Interviewer: The target is a protein from a Gemmatimonadota bacterium, annotated as containing a light-independent protochlorophyllide reductase subunit B-like C-terminal domain. Our sequence may be just one domain of it: MVTTGRDDAFTDDGQRTTEGAPAWSAAAQERLGRVPGFVRGMVKKIYADYARERGIAEITPAVMDTARAELGLEGM

The starting binder is an antibody Fv: VH: EVQLVESGGGVVQPGRSLRLSCAASGFTFKGSLMHWVRQAPGKGLEWVAVILNPPRYLYYADSVKGRFTISRDNSKSTLYLQMNNLRAEDTAVYYCARLNFPLDDDKLNITDFRFYWGQGTLVTVSS VL: QSVLTQPPSVSAAPGQKVTISCSGSSSNINEDDISWYQQLPGTAPKLLIYDTKIRPSGIPDRFSGSKSGTSATLGITGLQTGDEADYYCGTEGSGGTGPVFGGGTKLTVL

Predicted starting complex, target first:
Amino acid sequence: MVTTGRDDAFTDDGQRTTEGAPAWSAAAQERLGRVPGFVRGMVKKIYADYARERGIAEITPAVMDTARAELGLEGM
Amino acid sequence: EVQLVESGGGVVQPGRSLRLSCAASGFTFKGSLMHWVRQAPGKGLEWVAVILNPPRYLYYADSVKGRFTISRDNSKSTLYLQMNNLRAEDTAVYYCARLNFPLDDDKLNITDFRFYWGQGTLVTVSS
Amino acid sequence: QSVLTQPPSVSAAPGQKVTISCSGSSSNINEDDISWYQQLPGTAPKLLIYDTKIRPSGIPDRFSGSKSGTSATLGITGLQTGDEADYYCGTEGSGGTGPVFGGGTKLTVL
């Protein structure tokens, strides 16, 4: 890996579309929008982390269903 | 009925550690998001941490990252907060809180959103 | 990031209506994502309203919420002495963290 202390202008991708961030299908975005707003960002991060851990490139309602069951979000 | 009972608060010097516990009953503990939220004396509420199942899914407020560790023991229905390197600004009542948002049969709407809180345990960090 | 701003206190007589405001920046309040909490003296907070206007089951309809621009409002009608409490608004935290709360409003019922 490269050493610390580089002064190159291009080492940070910022908050823009970060590499490895999963895409969200339109149906998944709609479903996420139904989560109470004050926790929606946290829930979005949970699903993104779940997808990233599993190499899932696109979050769909089916992915969300599987994640909820595995993470205990449904209370079953 | 849902019950959340915090314990482990007390008076400690800066730089010391405390471990808080929250005993939960009246619901399926392992199926719930569990939070710690704190309230400094005379101040507003501040979210501290959340833990899911499996417990490797956990998140912290920036103010406590690296110092606090949230954990859970599903076999004992107990939530924990390990607080290290305590500072005066950590002085607060600490609440255990349960967030539950089940979806309807079509997975489209939350049918019964609840945010339950315990009665809190006081942590005072004072020299 | 901007904090959520609430008046420190409001008061009204029993039976009357009161409103409590919660003001933020467009980055805090543009969405339907405001929650409201009641904290009675010496007790834990209780959720009254989420997504700006939705009451969880068990919350009476004399509690209502609305939003206009960068300001959200909790309305309480038919005030009772038991409504005397601190009231907090909350919204989504930045970066996917948990909720951010306002500083609170003390309601006095005279």

Where does it sit?

Designer: It covers the target's P36 to V39 loop, the helix through M42, I46 and E53, and the stretch around L71. Binder residues carry H: or L: for heavy or light chain, numbered sequentially along each, and target residues have no prefix. Every structure and outcome here is computed, not measured.

Interviewer: Each round builds on the best design so far. Should L to I at position H:103 weaken binding?

Designer: No, it should bind about the same. The CDR-H3 leucine rests against R68, whereas isoleucine only grazes G75, and H:I110 leaves P36. Those contacts seem to matter little here, and leucine stays.

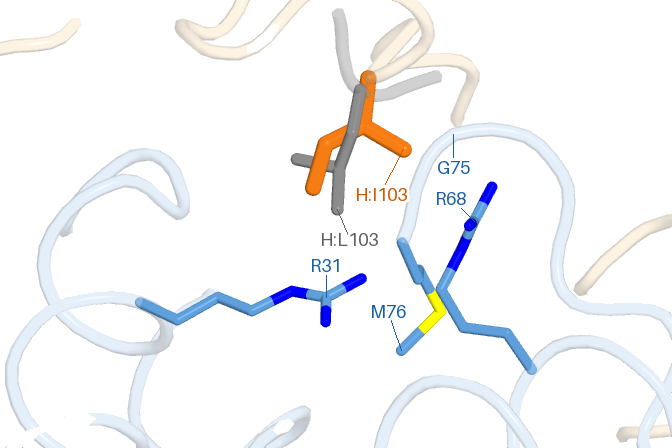
L to I at position H:103 near R68 and G75, with the old side chain gray, the new one orange and target residues blue. Dashes in these pictures mark polar contacts in a single prediction; the text goes by what most predictions agree on, which may be fewer bonds.

Interviewer: Suppose we had I to L at position H:110 and D to E at position L:51. A poorer binder?

Designer: Yes, poorer in the prediction, so neither is kept. H:L110 loses the isoleucine's contact with P36. In CDR-L2, L:E51 still touches P36 but drops the hydrogen bond to G37's backbone, and the pose shifts. This loop may demand a precise side-chain shape and reach.

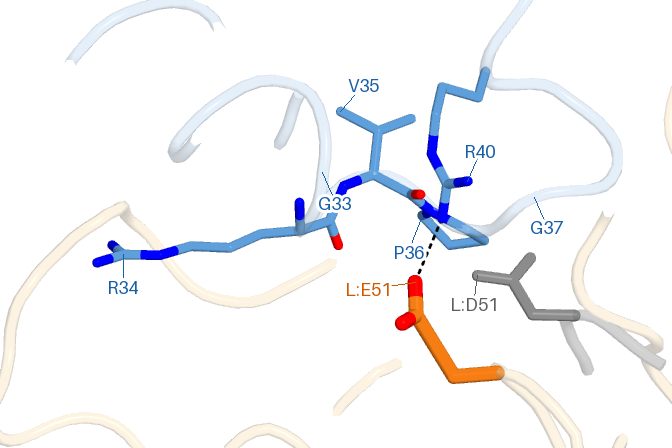
D to E at position L:51, with target P36 and G37.

Interviewer: Your verdict on P to M at position H:54 with S to N at position L:35: tighter, looser or the same?

Designer: Looser, as modelled, and both are dropped. The CDR-H2 proline skims E70 and L71, and the CDR-L1 serine sits against F38. The variant has no reliable pose, so contacts cannot explain the decline.

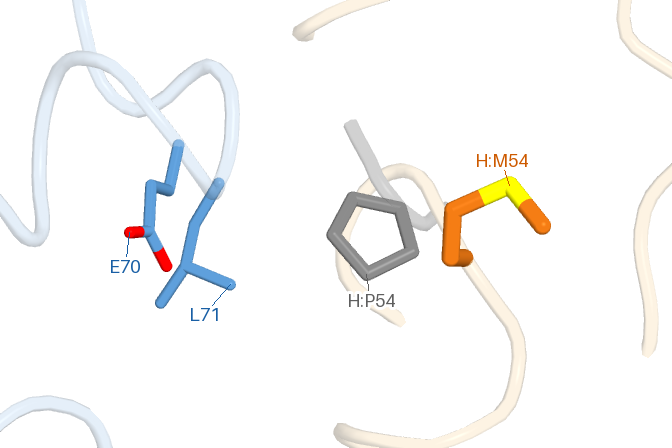
P to M at position H:54, with target E70 and L71.

Interviewer: If we introduce F to Y at position H:101, should we expect improvement?

Designer: Yes, improvement is expected, and this becomes the best design so far. The CDR-H3 phenylalanine offers a backbone hydrogen bond to R68. Tyrosine instead lies against V35, P36 and M76 and pairs its backbone with G75's. The gain plausibly comes from engaging the target's C-terminal tail.

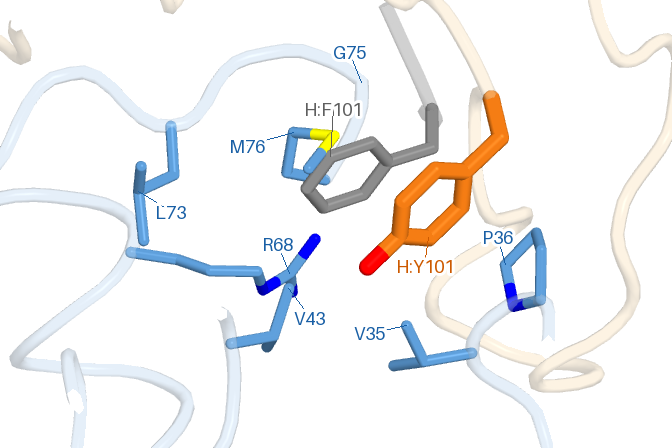
F to Y at position H:101, with target V35, P36, G75 and M76.

Interviewer: Would Y to D at position H:59 with E to T at position L:31 bind worse?

Designer: Yes, far worse by prediction, so we keep neither. The CDR-H2 tyrosine covers K45, I46 and D49 and hydrogen-bonds to D49. Aspartate loses all that, merely brushing R6 in a shifted pose. L:31 makes no lasting contact either way, so I suspect replacing a ring with an acid near D49.

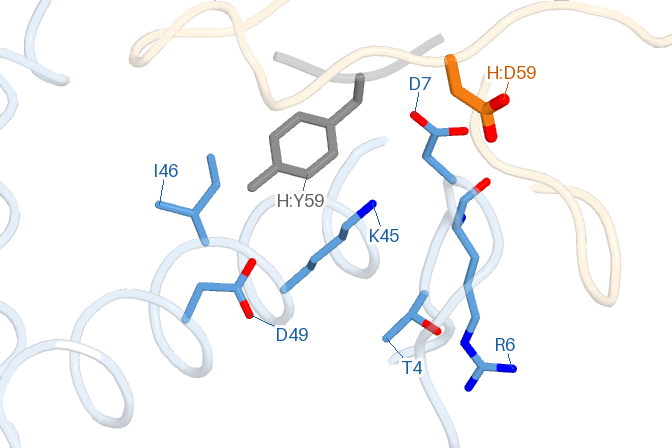
Y to D at position H:59, with target K45, I46 and D49.

Interviewer: Suppose E to W at position L:92 were present. Would binding suffer?

Designer: Yes, the predicted loss is large, and glutamate stays. From CDR-L3, it touches F38 and G41 and hydrogen-bonds to G41's backbone. Tryptophan spreads across F38 to M42 and bonds to F38's backbone, but the G41 bond goes, the pose moves, and H:Y101 leaves V35 and P36. Extra hydrophobic surface apparently cannot compensate.

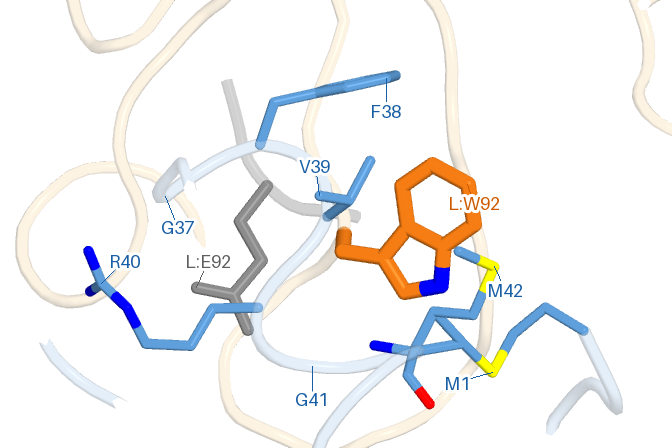
E to W at position L:92, with target F38, V39, G41 and M42.

Interviewer: Tighter, looser or the same for F to V at position H:113 with T to E at position L:97?

Designer: Tighter in the model, and both carry forward. The CDR-H3 phenylalanine contacts P36 and F38, while valine hardly reaches P36. In CDR-L3, either residue only grazes M42. The contacts don't explain this gain.

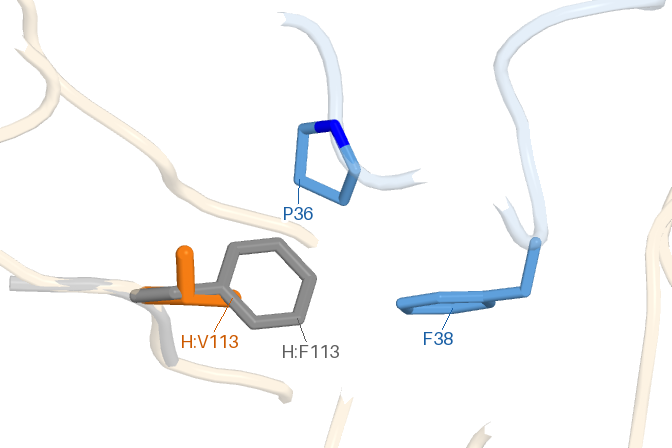
F to V at position H:113, with target P36 and F38.

Interviewer: Should P to D at position H:102 with D to P at position H:105 improve things?

Designer: No, expect a steep decline, and both are discarded. The original proline brushes G75, neither new residue holds the target, and H:Y101 loses V35. Proline restricts the backbone, so moving it may reshape CDR-H3.

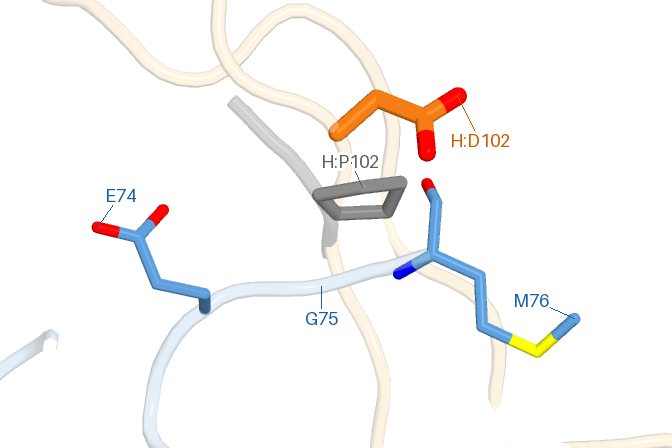
P to D at position H:102, with target E74, G75 and M76.

Interviewer: Should L to F at position H:52 with N to H at position H:53 bind worse?

Designer: Yes, much worse as computed, so CDR-H2 stays unchanged. Leucine nestles among I46, L71 and L73. Phenylalanine trades L71 for M76, H:53 remains peripheral, and H:Y59 stops packing against D49. The larger pair may crowd this hydrophobic patch.

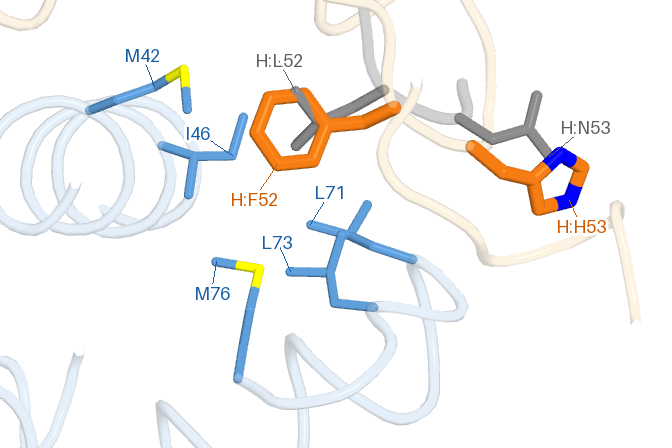
L to F at position H:52 and N to H at position H:53, with target I46, L71, L73 and M76.

Interviewer: Suppose we had L to I at position H:58 and L to Y at position H:99. A poorer binder?

Designer: Yes, predicted to be far poorer, and neither stays. H:58 has no stable contact in either form. In CDR-H3, tyrosine touches F38 and V39 as leucine does, but H:L108 loses R34 and H:I110 loses P36. Perhaps its bulk displaces the loop, despite new backbone bonds elsewhere.

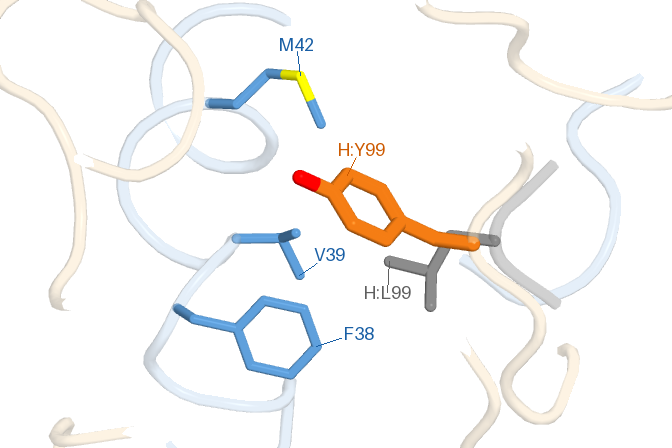
L to Y at position H:99, with target F38, V39 and M42.

Interviewer: What is the verdict on E to W at position L:92, now alongside H:V113 and L:E97?

Designer: Far looser in the prediction, so glutamate remains. Tryptophan covers F38, V39 and M42 but again forfeits the G41 hydrogen bond, while H:V50 loses M42 and H:F115 loses F38. Both backgrounds suggest this spot suits a slimmer, polar side chain.

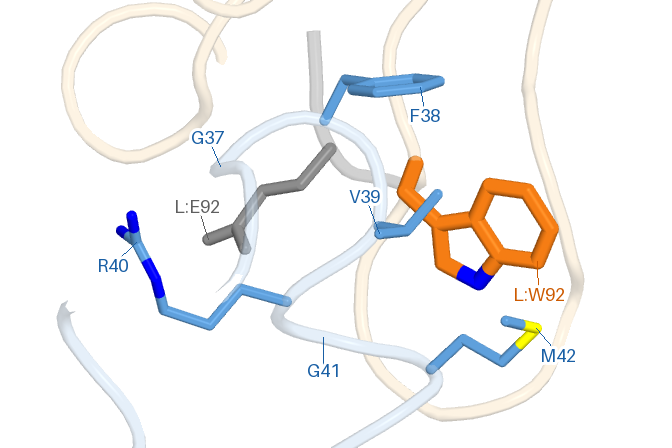
E to W at position L:92, with target F38, V39, G41 and M42.

Interviewer: Would L to G at position H:103 with G to D at position L:93 bring improvement?

Designer: No, a large decline is expected, and both are set aside. The leucine now rests on G75, and the CDR-L3 glycine skims F38. No trustworthy pose emerges, so added loop flexibility or a charge beside F38 are only guesses.

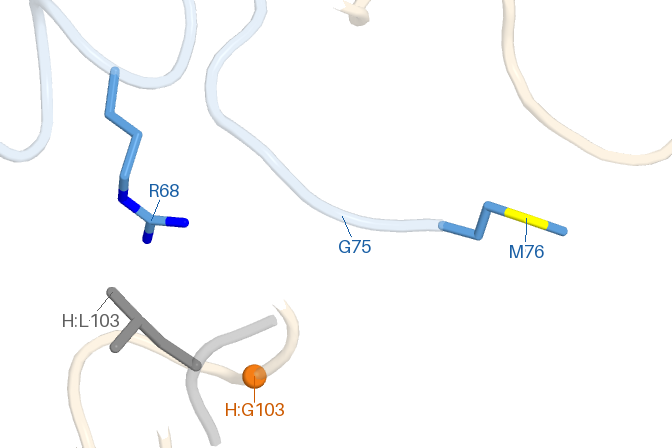
L to G at position H:103, with target R68, G75 and M76.

Interviewer: Should Y to G at position H:101 with S to E at position L:35 weaken binding?

Designer: Yes, it should be much weaker, so we take neither. Glycine makes a backbone bond to E74 but gives up tyrosine's contacts with V35, P36, G75 and M76. L:E35 still touches F38, putting a charge against a hydrophobic ring. Either could be responsible.

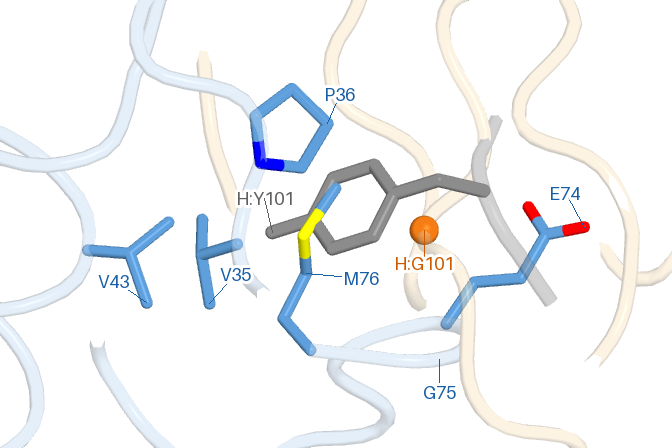
Y to G at position H:101, with target V35, P36, E74, G75 and M76.

Interviewer: Suppose N to D at position H:53 and R to F at position H:98 were present. Poorer?

Designer: Yes, poorer as modelled, and both are dropped. H:53 skims E70 to G72 either way. At the base of CDR-H3, arginine forms a salt bridge with E74, while phenylalanine makes no lasting contact. Losing a positive charge and adding a negative one probably suits this acidic stretch badly.

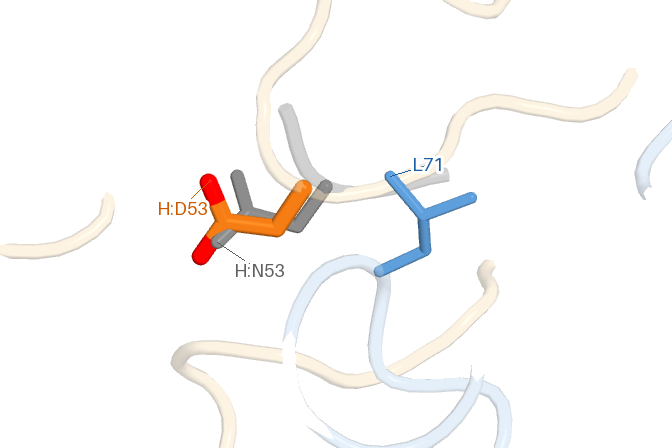
N to D at position H:53, with target L71.

Interviewer: Tighter, looser or the same for I to V at position H:110 with G to P at position L:98?

Designer: Much looser by prediction, so neither is retained. The shorter valine loses P36, and the CDR-L3 proline loses glycine's slight touch on M42. The pose shifts, taking H:H35 off M42. Reduced reach or a stiffened loop could explain it.

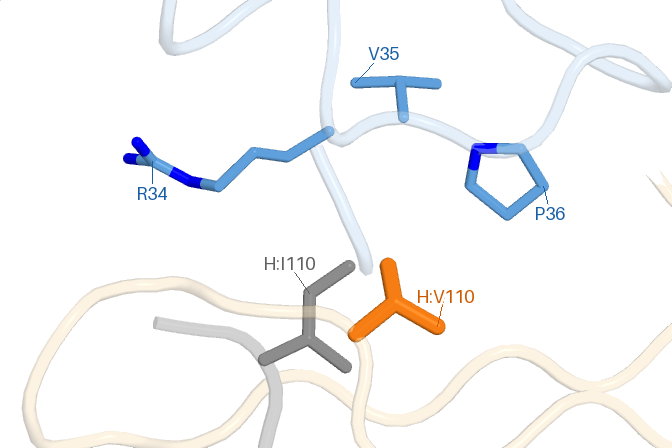
I to V at position H:110, with target R34, V35 and P36.

Interviewer: If we introduce Y to T at position H:101 and G to Y at position L:95, should the binder improve?

Designer: Yes, improvement is expected, and both are kept. Threonine gives up tyrosine's packing but retains the G75 backbone pairing and adds hydrogen bonds to E74 and G75's backbone. In CDR-L3, glycine only brushes K45, whereas tyrosine lies against K44 and K45, whose long carbon chains suit a ring. Neither substitution can take sole credit.

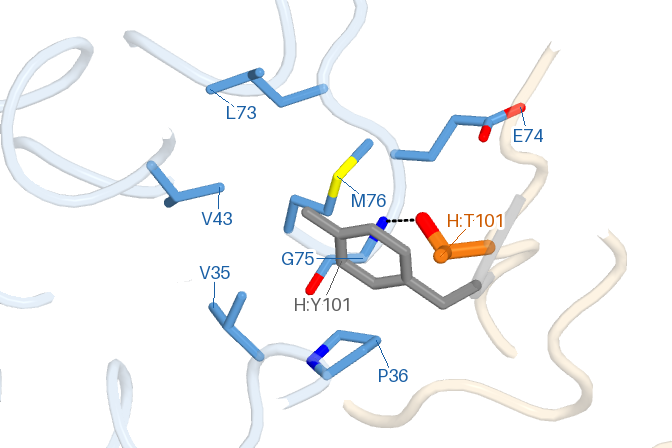
Y to T at position H:101, with target V35, P36, E74 and G75.

Interviewer: Which design is best overall?

Designer: That one, carrying H:T101, H:V113, L:Y95 and L:E97. It has a confidently modelled interface and is predicted to bind far better than the start: VH: EVQLVESGGGVVQPGRSLRLSCAASGFTFKGSLMHWVRQAPGKGLEWVAVILNPPRYLYYADSVKGRFTISRDNSKSTLYLQMNNLRAEDTAVYYCARLNTPLDDDKLNITDVRFYWGQGTLVTVSS VL: QSVLTQPPSVSAAPGQKVTISCSGSSSNINEDDISWYQQLPGTAPKLLIYDTKIRPSGIPDRFSGSKSGTSATLGITGLQTGDEADYYCGTEGSYGEGPVFGGGTKLTVL

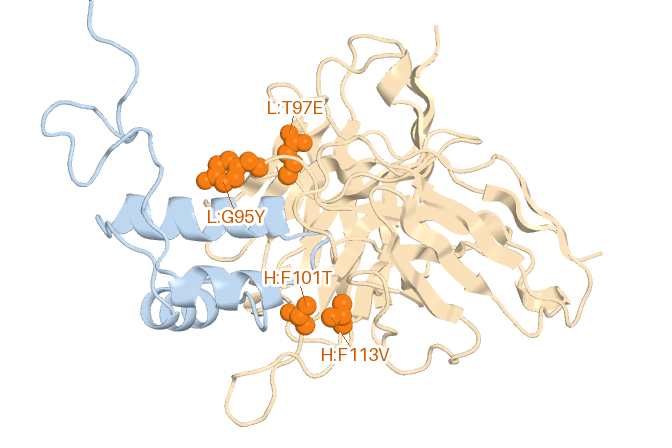
The final complex, with the target pale blue, the binder pale orange and side chains that differ from the start as orange spheres.

Interviewer: What does this target want from a binder?

Designer: The predictions favor aliphatic side chains on its hydrophobic patches: H:L52 on I46 and L71, H:L99 on F38 and V39, and H:I110 on P36. Tyrosines at H:57, H:59 and L:95 cover the helix from K44 to R54. Acids at L:51 and L:92 hydrogen-bond to the backbone at G37 and G41, while H:R98 and H:T101 give the tail at E74 and G75 a positive charge and hydrogen bonds.

They argue most clearly against tryptophan at L:92. From paired substitutions, and so less certainly, they also discourage rings at H:52 and H:99, acids near D49, E70 or F38, and changes to the prolines and glycines that may shape the loops.